A binder for this site had to reconcile two kinds of chemistry: aromatic and aliphatic side chains that favor burial, and neighboring lysines, serines and asparagines that need polar partners or water. The target was a LytR/AlgR family response regulator transcription factor from Jiulongibacter sediminis, possibly a single domain of it, and the binder was a nanobody. All structures were predicted, and every binding outcome was computed from them rather than measured.

Target sequence: MTTKSKNTLRFMKGKSEHRVKKEDIIRLEGKVNYTLVYTKNQSFLSSKTLKEYQYELNSSDFIRTHKSHIINRIHVISTDFQKGQGQVELRTGDKVDVSRRRLREVKRLLSPHRLTL

Starting nanobody: QVQLQESGGGLVQPGGSLRLSCAASGLDLDDALVSWYRQAPGKERELVATTIGFDEYTQYADSVKGRFTISRDNAKNTVSLQMNSLKPEDTAVYYCNLLQFPGNKLYEYWGQGTQVTVSS

A model of the two together, with the target as the first chain:
């Protein structure tokens, strides 16, 4: 299932349309009126909110770690869950914060027995 | 050199209309996410409306939905905000904001602002 698959999202950069597999999306970072979408090849600016993306992605691989962050767990290389603080490191070297309210759930979702290769 | 110039502000009675314009020079609006923000005295700057260049997506603050319309004219390299049914609460300096993400670096530009005053 590759054409019009639920496994891809459409992004625009300039006048060019880019279709990106969900597995190639590394993380999303939300602002008040736009979202930055980081992928393996290039990054995109979108007018959709993180909430809209959470619904559109519709996948347990995408974990909301913060009001401003969604990560794709298949690109996680390490985690650091200290008392009162949490960070997730992605294959790009980026470190993404985990909010205090979400720390317990993110720890559960990123435990070694729940990660897939 | 990138410049954003807002125009179209002024004094208007409640219920009136104004059309704001944001003209860009030094860059092409086709690739940009363009927003209107406003700031009333003593308040923080707030988002009013957003549009993205090549995509028809638009967003509006709840307080202006149904009254304001953001639109773009690519031939003139401008983005406009049509403001209808204006209220005293719409009084503010309105700013054009432009974001571009040409590679993996985000660029942000602001205009100087245009005053809108809604008063009887």
């Amino acid at each position: 299932m590759t054409t019009k698959s639920k496994n891809t999202l459409r992004f625009m950069k300039g006048k060019s349309e880019h279709r990106v597999k969900k597995e190639d999306i590394i993380r999303l970072e939300g602002k008040v009126n736009y979202t930055l979408v980081y992928t393996k090849n290039q990054s995109f600016l979108s007018s959709k909110t993180l909430k809209e993306y959470q619904y559109e992605l519709n996948s347990s691989d995408f974990i909301r770690t913060h009001k401003s962050h969604i990560i794709n767990r298949i690109h996680v290389i390490s985690t650091d869950f200290q008392k009162g603080q949490g960070q997730v490191e992605l294959r790009t070297g980026d470190k993404v914060d985990v909010s205090r309210r979400r720390l317990r759930e993110v720890k559960r979702l990123l435990s070694p027995h729940r990660l897939t290769l | 050199q990138v410049q954003l110039q807002e125009s179209g502000g002024g004094l208007v009675q409640p219920g009136g209309s104004l059309r704001l314009s944001c003209a860009a020079s030094g860059l092409d609006l086709d690739d940009a996410l363009v927003s209107w923000y406003r700031q009333a005295p003593g308040k923080e700057r707030e988002l009013v409306a957003t549009t993205i260049g090549f995509d028809e997506y638009t967003q509006y603050a709840d307080s202006v939905k149904g009254r304001f319309t953001i639109s773009r004219d690519n031939a003139k390299n401008t983005v406009s905000l049509q403001m209808n049914s204006l209220k005293p609460e719409d009084t503010a300096v309105y700013y054009c904001n432009l974001l571009q993400f040409p590679g993996n670096k985000l660029y942000e530009y602001w205009g100087q602002g245009t005053q809108v005053t809604v008063s009887s």

Numbering is sequential along each chain, with no antibody scheme applied. In the starting model, the binder's CDR1 met the target's Gly14, Lys15 and Asn33, CDR2 reached Met12 and Ser47, and CDR3 covered Tyr34 and the strand from Ser43 to Leu45. Each variant introduced mutations into the parent sequence, meaning the best binder up to that point, and was compared with it.

## Variant 1: position 31

With Asp31Asn in CDR1, predicted affinity matched that of the parent sequence. The amide rested against the target's Gly14 just as the carboxylate had, suggesting that this contact needed no charge. The mutation was not kept.

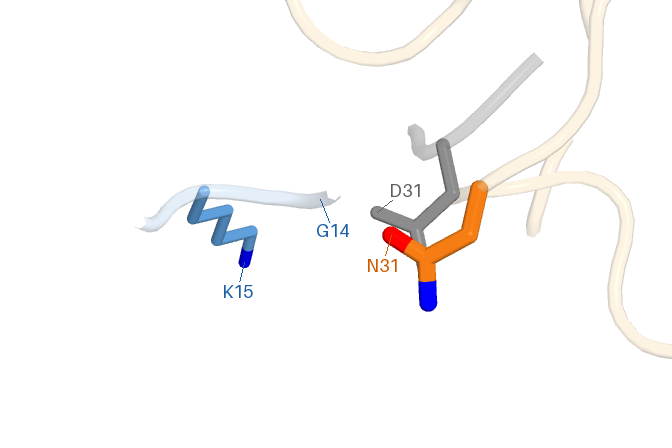
Asp31Asn near the target's Gly14 and Lys15, with the old side chain gray, the new one orange and target residues blue. The close-ups each come from a single predicted structure, whose polar contacts are dashed; only those that persist from model to model count as bonds in the text.

## Variant 2: position 54

Where Phe54Val was made in CDR2, modelled affinity was roughly preserved. The phenyl ring had lain against the target's Met12 and Gly14, but the variant could not be placed reliably, leaving it uncertain how well valine substituted. Phenylalanine stayed.

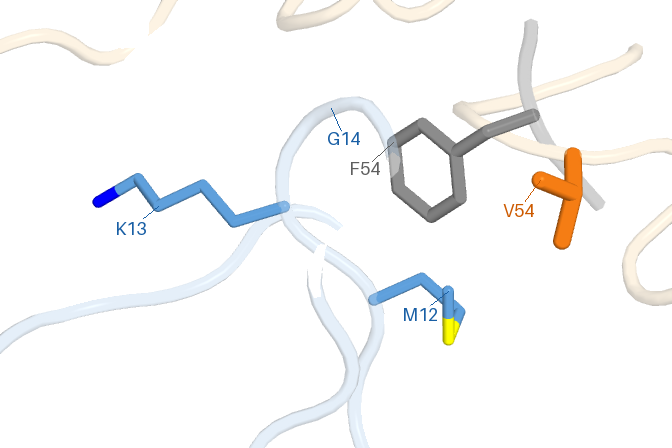
Phe54Val with the target's Met12, Lys13 and Gly14.

## Variant 3: position 104

Asn104Asp in CDR3 was a probable improvement in binding. Asparagine had only grazed the target's Ser43, whereas aspartate hydrogen-bonded to it, plausibly because a carboxylate is the stronger acceptor. The binder's Phe101 also reached the target's Tyr38, although Gly103 lost its backbone hydrogen bond to the target's Lys13. This became the parent sequence.

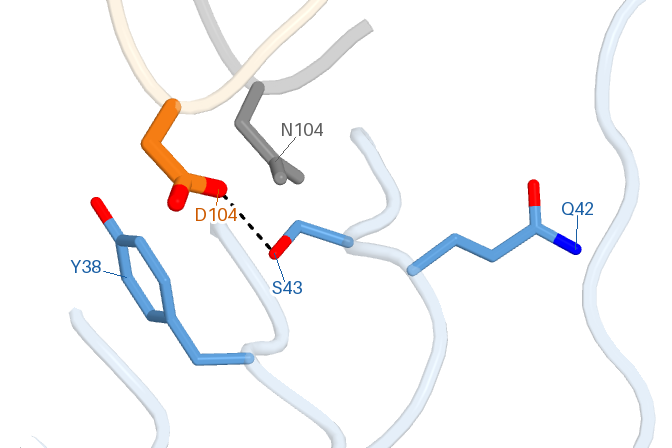
Asn104Asp with the target's Tyr38, Gln42 and Ser43.

## Variant 4: positions 33, 52 and 57

Leu33Lys/Ile52Val/Tyr57Arg was expected to lower affinity sharply, and was discarded. In the parent sequence, Leu33 in CDR1 and Ile52 in CDR2 both leaned on the target's Leu45 and Ser47. Placing a charge against that partly apolar surface may have been costly, but no dependable pose emerged to separate the mutations' effects.

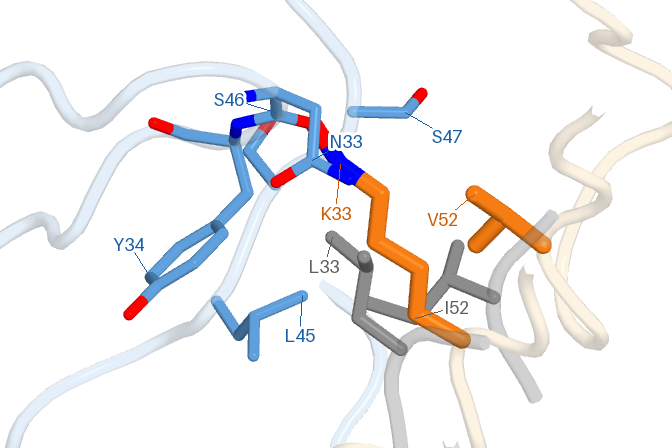
Leu33Lys/Ile52Val with the target's Asn33, Tyr34 and Leu45 to Ser47.

## Variant 5: position 57

With Tyr57Arg alone in CDR2, the complex was predicted to be as stable as before. Tyrosine had touched the target's Ser47 and Lys48 and hydrogen-bonded to its Glu52. Arginine made a salt bridge with that glutamate and a hydrogen bond to Ser47, but left Lys48. The cost of stripping water from the charges may have offset the gain, and tyrosine remained.

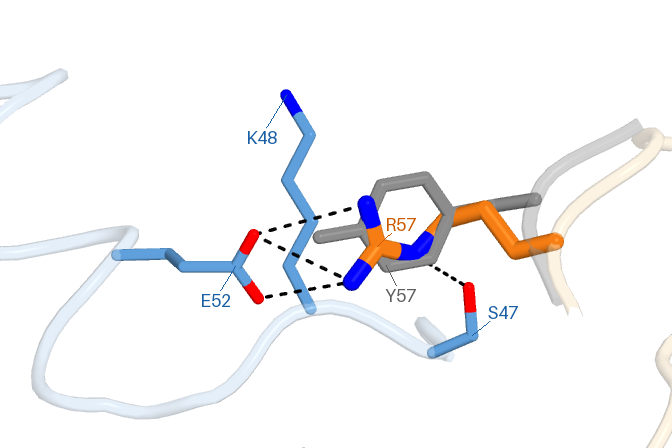
Tyr57Arg with the target's Ser47, Lys48 and Glu52.

## Variant 6: positions 57, 104 and 106

For Tyr57Phe/Asp104Glu/Leu106Arg, computed affinity fell far below that of the parent sequence. The mutations removed the hydroxyl that could bond to the target's Glu52, lengthened the acid bonded to its Ser43, and charged a CDR3 position touching its Tyr34. Without a trustworthy pose, none could be singled out, and all were dropped.

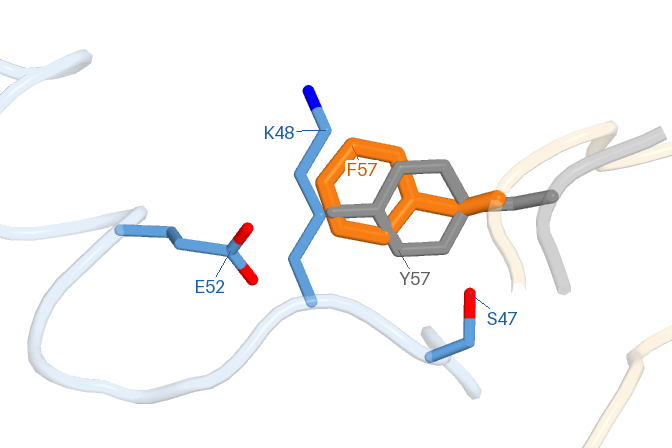
Tyr57Phe with the target's Ser47, Lys48 and Glu52.

## Variant 7: positions 33, 52 and 54

When Leu33Ser/Ile52Trp/Phe54Leu was introduced, predicted affinity slid steeply. Serine offered little to replace leucine against the target's Tyr34 and Leu45, and tryptophan may have crowded its Leu45 to Ser47 stretch. The binding geometry was too uncertain to test either idea, and the variant was set aside.

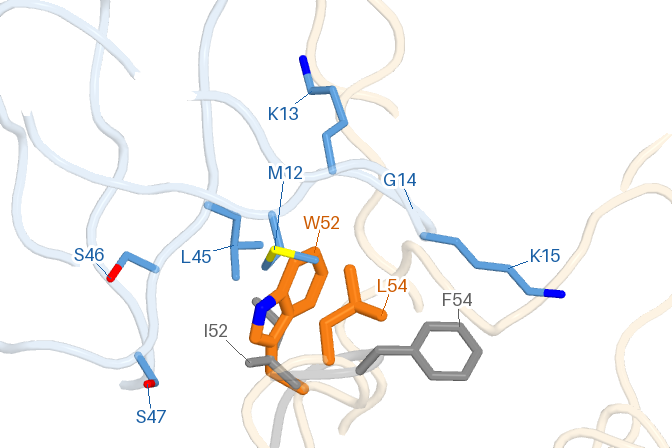
Ile52Trp/Phe54Leu with the target's Met12 to Lys15 and Leu45 to Ser47.

## Variant 8: positions 33, 52, 99 and 104

Leu33Asp/Ile52Glu/Leu99Asp/Asp104Gln was a probable severe impairment and was not retained. Acids replaced aliphatic side chains that had covered the target's Tyr34 and Leu45, while the carboxylate bonded to its Ser43 was removed. Burying unpaired charge is a likely explanation, though the model settled on no clear pose.

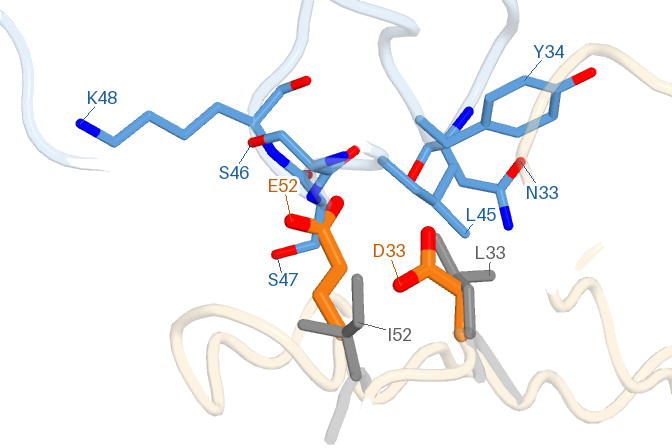
Leu33Asp/Ile52Glu laid onto the parent sequence's pose, with the target's Asn33, Tyr34 and Leu45 to Lys48.

## Variant 9: position 99

Leu99Phe in CDR3 was expected to weaken binding greatly. Leucine had sat against the target's Tyr34, and the phenylalanine variant could not be positioned with confidence. Since nothing else changed, the space beside that tyrosine was perhaps too tight for a rigid ring. Leucine was kept.

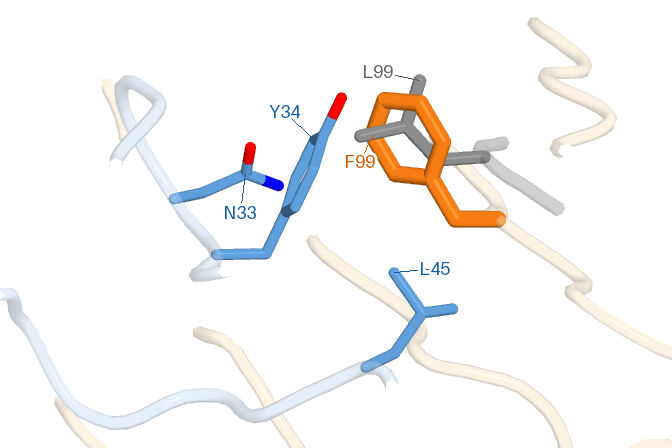
Leu99Phe with the target's Asn33, Tyr34 and Leu45.

## Variant 10: position 57

Given Tyr57Asp, the modelled complex was about as stable as before. Aspartate lost the contacts with the target's Lys48 and Glu52 but made a backbone hydrogen bond with its Ser47. Tolerance of either charge suggested that this position had access to water. The parent sequence stood.

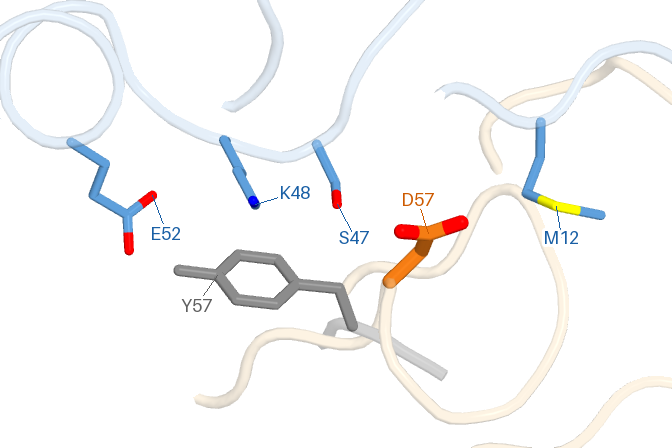
Tyr57Asp with the target's Met12, Ser47, Lys48 and Glu52.

## Variant 11: position 52

With Ile52Phe in CDR2, predicted affinity was level with the parent sequence. The ring kept isoleucine's contacts with the target's Leu45 and Ser46 but lost Ser47, so the added bulk apparently bought nothing. It was not adopted in this round.

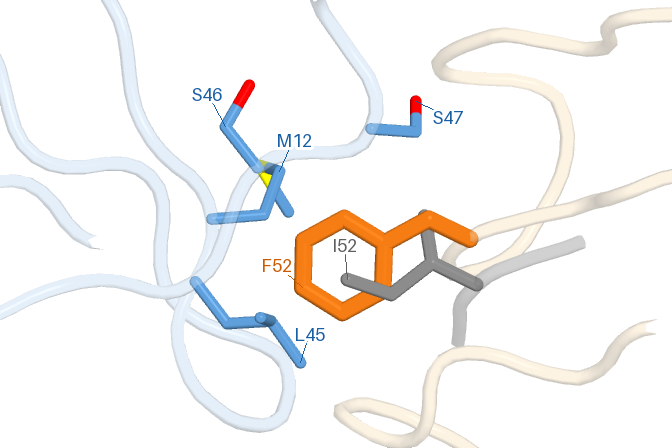
Ile52Phe with the target's Met12, Leu45, Ser46 and Ser47.

## Variant 12: positions 31, 57 and 101

Where Asp31Tyr/Tyr57Arg/Phe101Leu was made, computed affinity climbed. Tyr31 stayed against the target's Gly14, and Arg57 again paired with its Glu52. In CDR3, Leu101 held the target's Ser43 to Leu45 strand while releasing its Leu36 and Tyr38, and the binder's Gly103 regained its backbone hydrogen bond to the target's Lys13. Tyr57Arg alone had been neutral, pointing to the other mutations or to the combination. All three were carried forward.

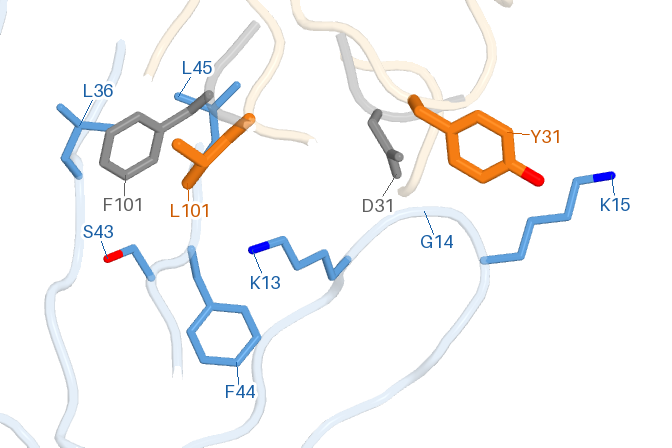
Phe101Leu/Asp31Tyr with the target's Lys13 to Lys15, Leu36 and Ser43 to Leu45.

## Variant 13: position 52

Ile52Phe, on this updated parent sequence, was a probable improvement and was kept. Both side chains touched the target's Ser47, so direct contact did not explain the gain. Nearby, the binder's Phe54 reached the target's Ser46, and its Arg57 and Gln59 shifted their hydrogen bonds to the backbone of the target's Ser47 and Asn33, respectively. A previously neutral mutation may thus have helped by resettling a changed loop.

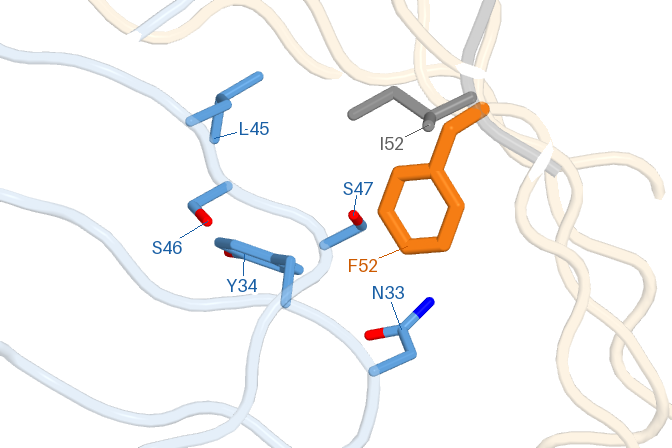
Ile52Phe with the target's Asn33, Tyr34 and Leu45 to Ser47.

## Variant 14: position 99

Leu99Val was expected to raise affinity, and entered the parent sequence. Valine kept the contact with the target's Tyr34, while the binder's Leu33 regained the target's Leu45 and Leu106 moved from that residue to the target's Leu36. A shorter side chain probably let its neighbors settle, consistent with the predicted penalty for phenylalanine.

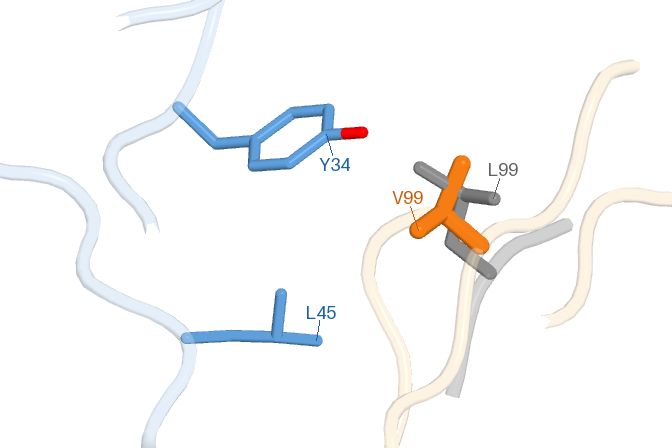
Leu99Val with the target's Tyr34 and Leu45.

## Variant 15: positions 33, 56, 58 and 103

Once the binder acquired Leu33Val/Glu56Gly/Thr58Ile/Gly103Asn, the complex was predicted to be more stable. Val33 retained the target's Tyr34 but not its Leu45, and the other new residues made no lasting contact. The binder's Phe52 reached the target's Asn33, and Gly53 formed a backbone hydrogen bond with the target's Lys15, which lost its salt bridge to the binder's Asp30. The benefit may have been indirect and could not be assigned to one mutation, so the set was retained together.

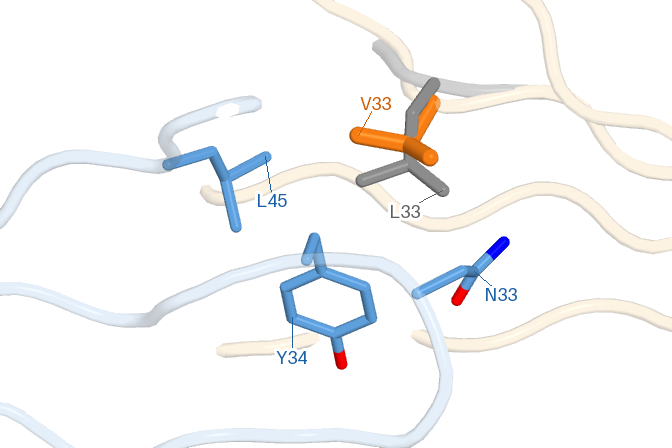
Leu33Val with the target's Asn33, Tyr34 and Leu45.

## Variant 16: position 106

With Leu106Ser in CDR3, modelled affinity dropped far below that of the parent sequence. Leucine had only brushed the target's Lys31, Tyr34, Leu36 and Leu45, and serine still touched Leu36, so local contacts explained little. Farther away, the binder's Asp30, Gly53 and Phe54 lost contacts with the target's Gly14 and Lys15, suggesting that leucine had supported the overall fit. The mutation was rejected.

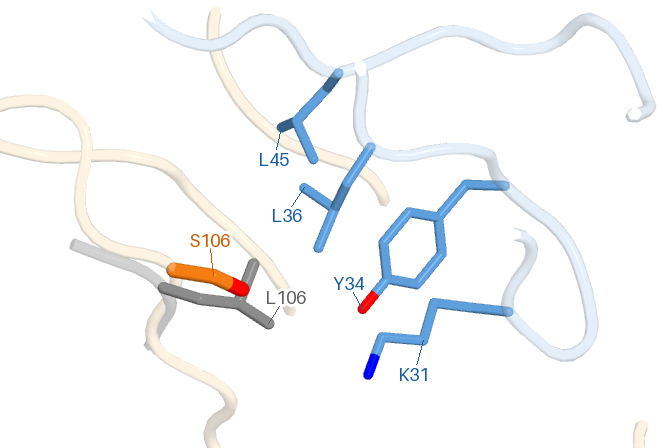
Leu106Ser with the target's Lys31, Tyr34, Leu36 and Leu45.

## Variant 17: position 99

When Val99Leu was made, predicted affinity slipped. Valine had come to touch both Tyr34 and Leu45 of the target, whereas leucine touched only Tyr34, and the binder's Val33 lost that tyrosine. This again suggested limited room, and valine stayed.

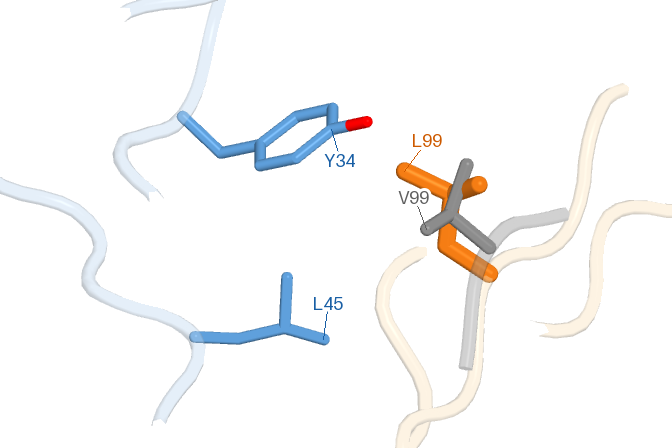
Val99Leu with the target's Tyr34 and Leu45.

## What the target favored

Variant 15 was the best design, with a confidently modelled interface and far stronger predicted binding than the starting nanobody.

Final sequence: QVQLQESGGGLVQPGGSLRLSCAASGLDLDYAVVSWYRQAPGKERELVATTFGFDGRIQYADSVKGRFTISRDNAKNTVSLQMNSLKPEDTAVYYCNLVQLPNDKLYEYWGQGTQVTVSS

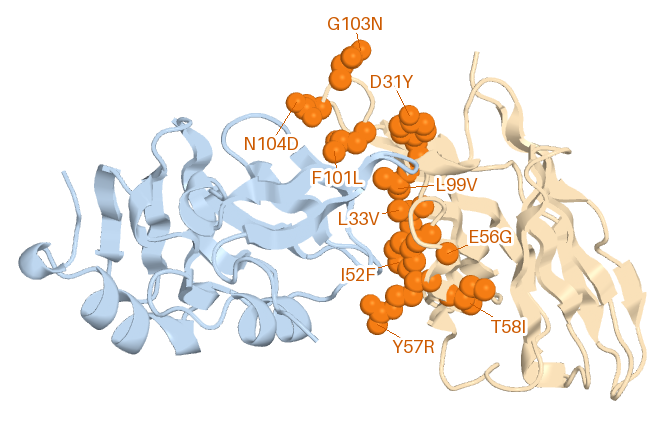
The whole final complex, with the target pale blue, the binder pale orange and side chains that differ from the start as orange spheres.

The predictions favored compact aliphatic side chains over the target's Tyr34 and Leu45. Valine at binder position 99 had the clearest support, while Val33 and Leu101 arrived with other mutations. Leu106 was worth preserving despite its light contact. In CDR2, the binder's Phe52 and Phe54 covered the adjoining surface, although the first helped only in a later background and the need for the second remained uncertain.

Around this core, the models favored aspartate at binder position 104, which ultimately hydrogen-bonded to the backbone of the target's Ser43 and formed a salt bridge with its Lys13. The binder's Ser35 and Thr50 bonded to the target's Asn33 in both the first and final models, though neither was varied. Position 57 accepted tyrosine, arginine or aspartate. The predictions argued against a larger side chain at binder position 99, serine at 106, and combinations that put charge on the apolar surface around the target's Tyr34 and Leu45.